# Designing a minibinder against a bacterial SDR family oxidoreductase

The target was a bacterial SDR family oxidoreductase: FALVARKGMTAYAASKAAANAFTKSLGLELAEYGIRCNVVAPGSTDTPMLRAMLGDSSDAGLVAGSLGDYKPGIPLGRVAQPQHIADAVAFLLSDQAAHITMHTLVVDGGATLGV

The starting design was a 72-residue minibinder: MKETFVNILLVTRVPEELVEEIAERFKDALSEGVGYSEDNVEVDQAVYIDDEGNAVFINGGTRIRDPKEKSQ

All the structures and binding effects described here were computed, not measured.

1. As long as L to I at position 10 and I to M at position 64 were included, the binder was predicted to underperform the starting design. I10 still lay against the target's F22, while M64 lost a faint touch on the target's A11 and S15. The binder's A29, V34 and V56 also lost packing, although its I22 reached the target's F22. Neither replacement could be blamed alone, and both were dropped.

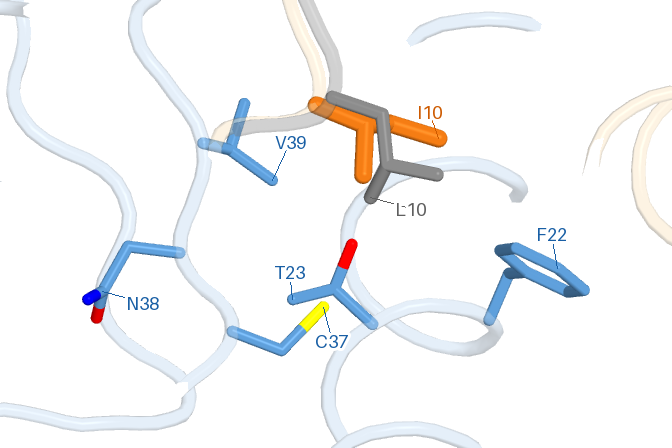
L to I at position 10 near the target's F22, T23 and C37, with the old side chain gray, the new one orange and target residues blue. The close-ups each come from a single predicted structure, whose polar contacts are dashed; the text goes by what most predictions agree on, which may be fewer bonds.

2. When I to V at position 8 and L to Y at position 9 went into the binder, predicted affinity held. The shorter V8 traded the target's Y12, K16 and A41 for A19. Y9 kept the backbone hydrogen bond to the target's V40 and extended to P42 and I85. Gains and losses may have cancelled, and the starting design stayed.

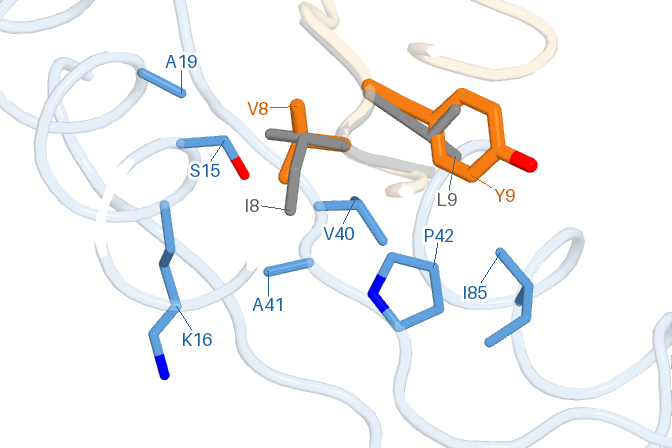
L to Y at position 9 and I to V at position 8, with the target's K16, A19, V40, P42 and I85.

3. The mutant with V to P at position 11, R to E at position 13 and R to Q at position 25 was a far weaker predicted hit, with no reliable binding arrangement. V11 had paired its backbone with the target's N38 and packed against V40, V89 and L93. R13 had hydrogen-bonded to the target's L93 backbone, and R25 had formed a salt bridge with its E29. Proline lacks the amide hydrogen used in strand pairing, and glutamine lacks a charge, so there were several plausible causes. None of the replacements was kept.

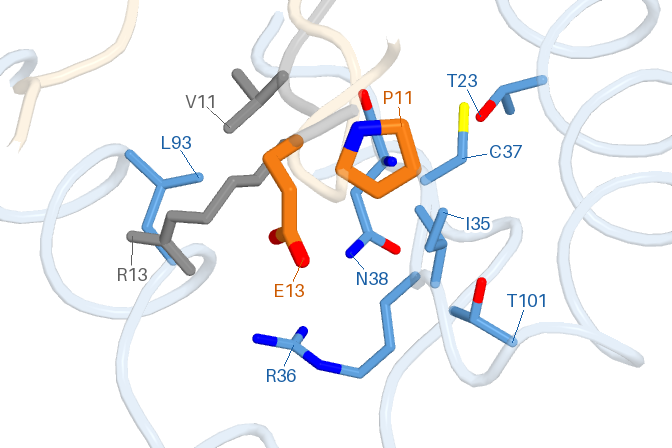
V to P at position 11 and R to E at position 13, laid onto the earlier design's pose beside the target's R36, N38 and L93.

4. With L to Y at position 30 included, the binder was expected to fall behind the best design so far. The leucine had rested on the target's S15 and A19, but the tyrosine kept only S15. A large, rigid ring probably fitted this helix face of small residues less well, and the leucine stayed.

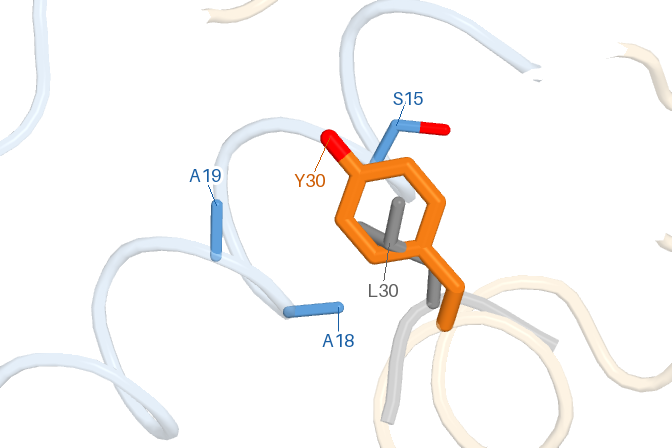
L to Y at position 30 beside the target's S15, A18 and A19.

5. Putting in F to I at position 26, V to L at position 56 and I to F at position 64 made predicted affinity fall steeply. The binder's F26 had covered the target's A19 and F22, V56 had met L93, and I64 had only grazed the surface. The mutant could not be placed with confidence and was discarded. Losing the ring at 26 was one possible cause, though it was not tested alone.

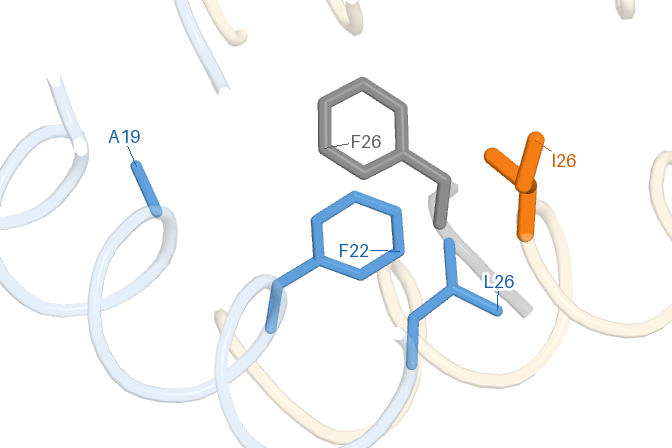
F to I at position 26 with the target's A19, F22 and L26.

6. The binder with L to P at position 9 and R to N at position 13 was a weaker predicted hit than the best design so far. P9 kept a backbone hydrogen bond to the target's V40, presumably through its carbonyl, while its packing shifted to P42. N13 lost the arginine's hydrogen bond and packing at the target's L93. Either change could have loosened the strand, and both were set aside.

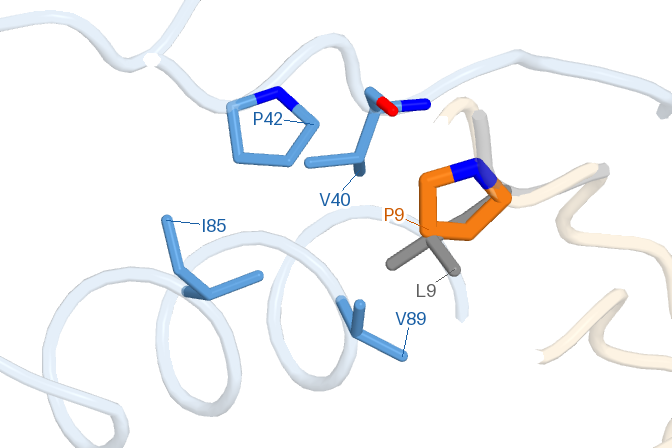
L to P at position 9 beside the target's V40 and P42.

7. As long as it carried D to N at position 66, the binder was predicted to track the best design so far closely. The aspartate sat in a loop with no lasting target contact, and the asparagine only brushed the target's K7. The charge here seemed to matter little, and the replacement was not adopted.

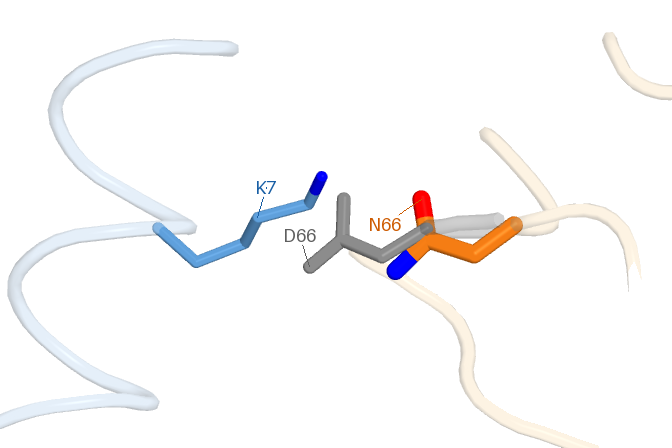
D to N at position 66 near the target's K7.

8. When L to Q at position 9, L to I at position 10 and A to G at position 29 were introduced, computed affinity fell. Q9 kept its backbone bond to the target's V40 but lost the side-chain packing. I10 stayed on the target's F22, whereas G29 lost that contact, and glycine also tends to destabilize helices. I10 had again appeared in a weaker mutant, though never alone. The starting design remained.

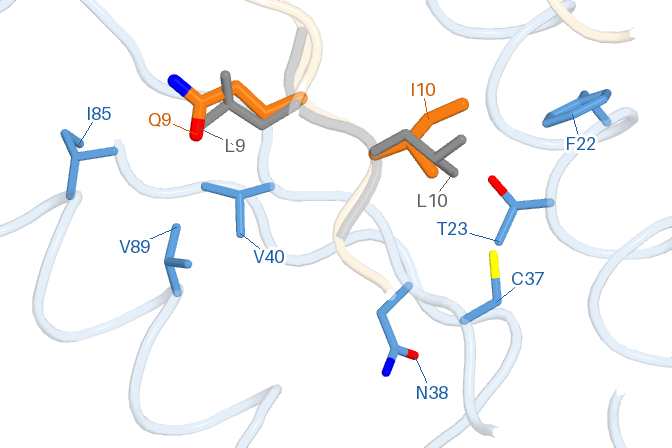
L to Q at position 9 and L to I at position 10, with the target's F22, C37 and V40.

9. The mutant with I to D at position 22 and R to W at position 25 was a much weaker predicted hit, lacking a trustworthy pose. The binder's I22 had packed against the target's L26, while R25 had lain on F22 and paired with E29. Aspartate suits a greasy contact poorly, and tryptophan cannot form a salt bridge, so either might have been responsible. Both were rejected.

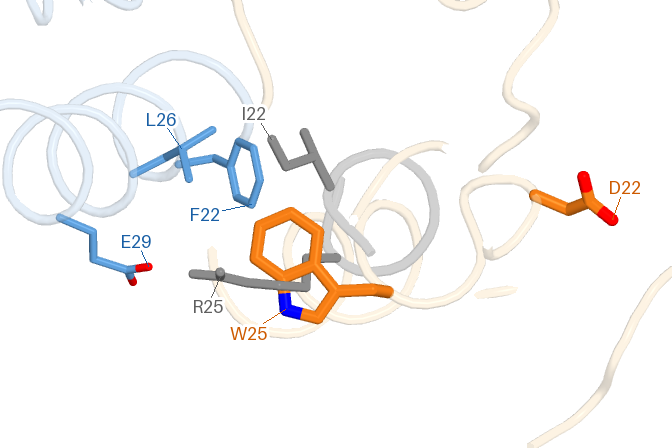
R to W at position 25 and I to D at position 22, laid onto the earlier design's pose by the target's F22, L26 and E29.

10. With T to I at position 12 included, the binder was predicted to outbind the best design so far. The threonine had hydrogen-bonded to the backbone of the target's R36 and touched C37. Isoleucine gave up that bond but packed against the target's L26, I35 and C37, and the binder's V14 now met I35 too. Covering this hydrophobic patch was apparently worth more than the polar bond. The mutant became the best design so far.

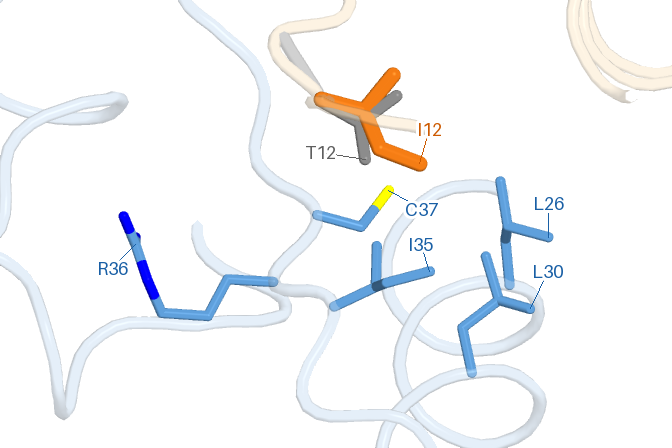
T to I at position 12 among the target's L26, I35, R36 and C37.

11. When L to K at position 9, F to Y at position 26 and L to I at position 30 were added, modelled affinity held. K9 kept the backbone bond to the target's V40 and moved its packing from P42 to I85. Y26 preserved the ring's contacts with the target's A19 and F22, and I30 added A18 to S15 and A19. The set seemed tolerated but was not carried forward.

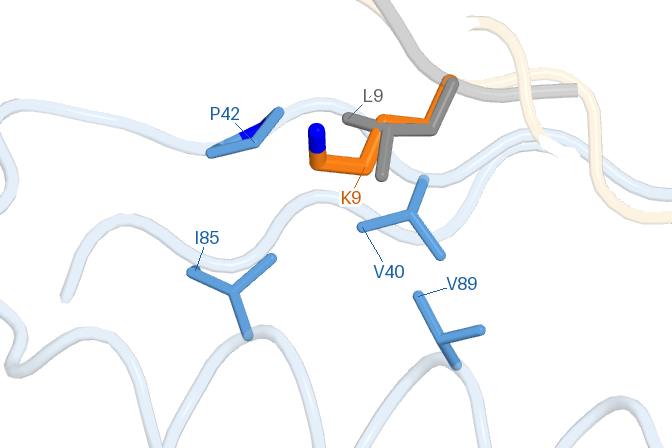
L to K at position 9 with the target's V40, P42 and I85.

12. The binder with I to V at position 22 and R to W at position 25 was a far weaker predicted hit, and no dependable pose emerged. Valine is a much gentler change than aspartate for the contact with the target's L26, yet the result matched mutant 9. That pointed toward the shared W25, through its bulk or the lost salt bridge to the target's E29, without proving it. Neither replacement was kept.

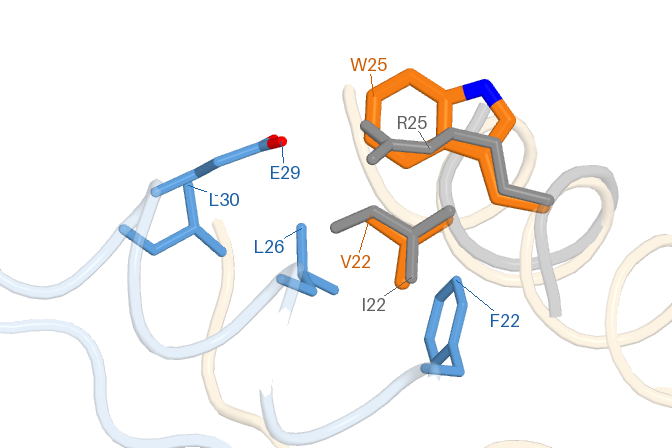
R to W at position 25 and I to V at position 22, beside the target's F22, L26 and E29.

13. As long as F to E at position 5, L to V at position 9 and I to E at position 12 were present, the binder was expected to trail the best design so far badly. F5 had packed on the target's M49, L9 on P42, and I12 on L26, I35 and C37. The mutant had no convincing placement, plausibly because charges had been put at hydrophobic contacts, and it was abandoned.

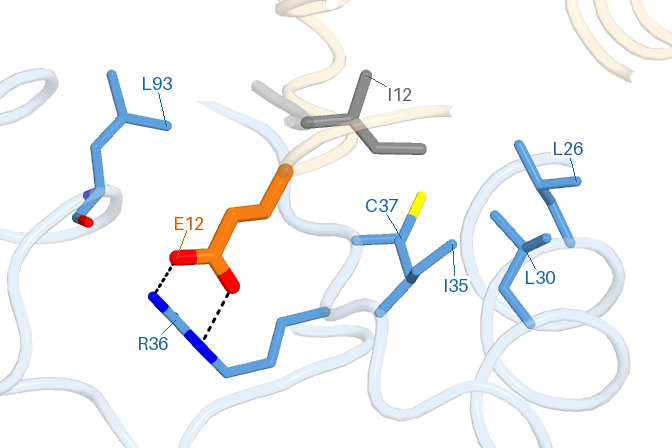
I to E at position 12 near the target's L26, I35 and C37.

14. Putting in L to M at position 10, V to D at position 56 and N to I at position 59 raised predicted affinity. L10 had packed only on the target's F22, but the longer, flexible methionine also reached T23, L26 and C37. D56 still met the target's L93, and position 59 made no steady contact before or after. Nearby, the binder's T4 gained the target's Y12 as I8 lost it, and N7 gained P42. M10 offered the likeliest explanation but was not isolated, and all three replacements were carried forward.

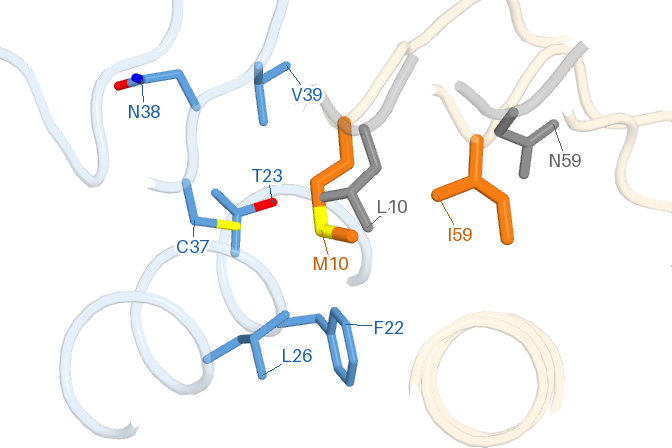
L to M at position 10 and N to I at position 59, with the target's F22, T23, L26 and C37.

15. The mutant with N to P at position 7 and L to K at position 9 was a stronger predicted hit than the best design so far. P7 sat on the target's P42 as the asparagine had, and K9 retained the backbone bond to V40. The binder's I64 gained the target's A11, while its L30 lost S15. These contacts did not explain the gain, although proline may have stiffened the loop. Both replacements were kept.

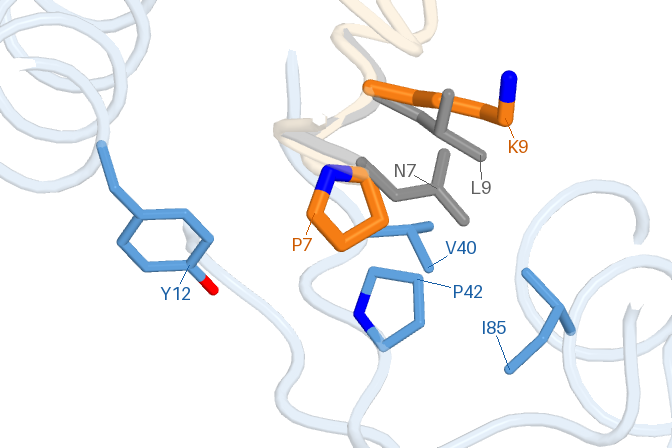
L to K at position 9 and N to P at position 7, with the target's Y12, V40 and P42.

16. With I to Q at position 8, D to R at position 28 and L to I at position 30 included, the binder was predicted to stay level with the best design so far. Q8 kept the target's K16 and A41, added V39 and hydrogen-bonded to N20. Position 28 stayed off the target, and I30 matched the leucine's contacts with A18 and A19. Lost packing at the binder's V6 and I64 may have offset the new bond, and the set was not adopted.

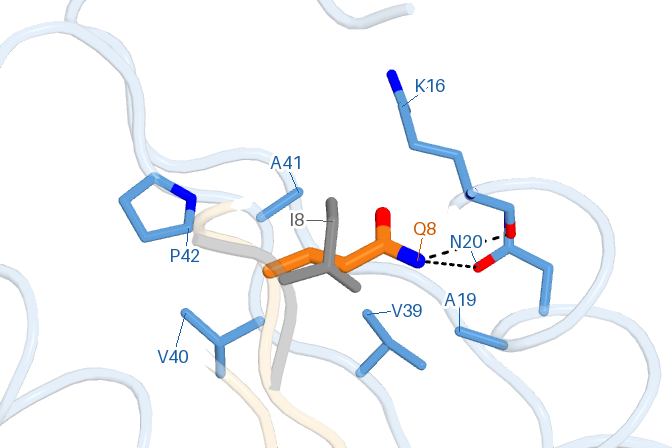
I to Q at position 8 among the target's K16, N20, V39 and A41.

The best design overall was mutant 15, which carried P7, K9, M10, I12, D56 and I59. It had a confidently modelled interface and was predicted to bind far better than the start.

Its sequence was: MKETFVPIKMVIRVPEELVEEIAERFKDALSEGVGYSEDNVEVDQAVYIDDEGNADFIIGGTRIRDPKEKSQ

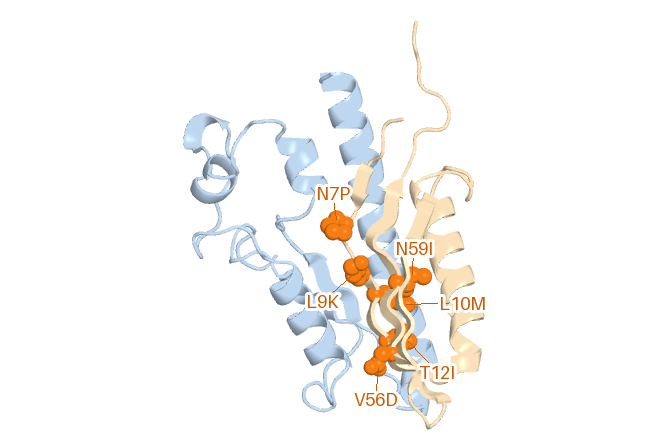
The whole final complex, with the target pale blue, the binder pale orange and side chains that differ from the start as orange spheres.

The predictions favored a binder strand paired with the target's V40 and N38 through the backbone at positions 9 and 11. The side chain at 9 could vary, while V11 covered the target's V89, L92 and L93 with help from I58. The clearest preference was for hydrophobic isoleucine over threonine at 12, facing the target's I35 and C37. The best design also had a flexible methionine at 10 reaching the target's F22 and L26, proline at 7 on P42, and F5 on M49.

On the binder's helix, the predictions favored keeping a hydrophobic residue at 22, arginine at 25 for the target's E29, an aromatic ring at 26 against its F22, and leucine or isoleucine at 30. They argued against tyrosine at 30. With less certainty, since these came in combinations, they also argued against tryptophan at 25, isoleucine at 10, proline at 11 and acidic residues at 5, 12 or 22.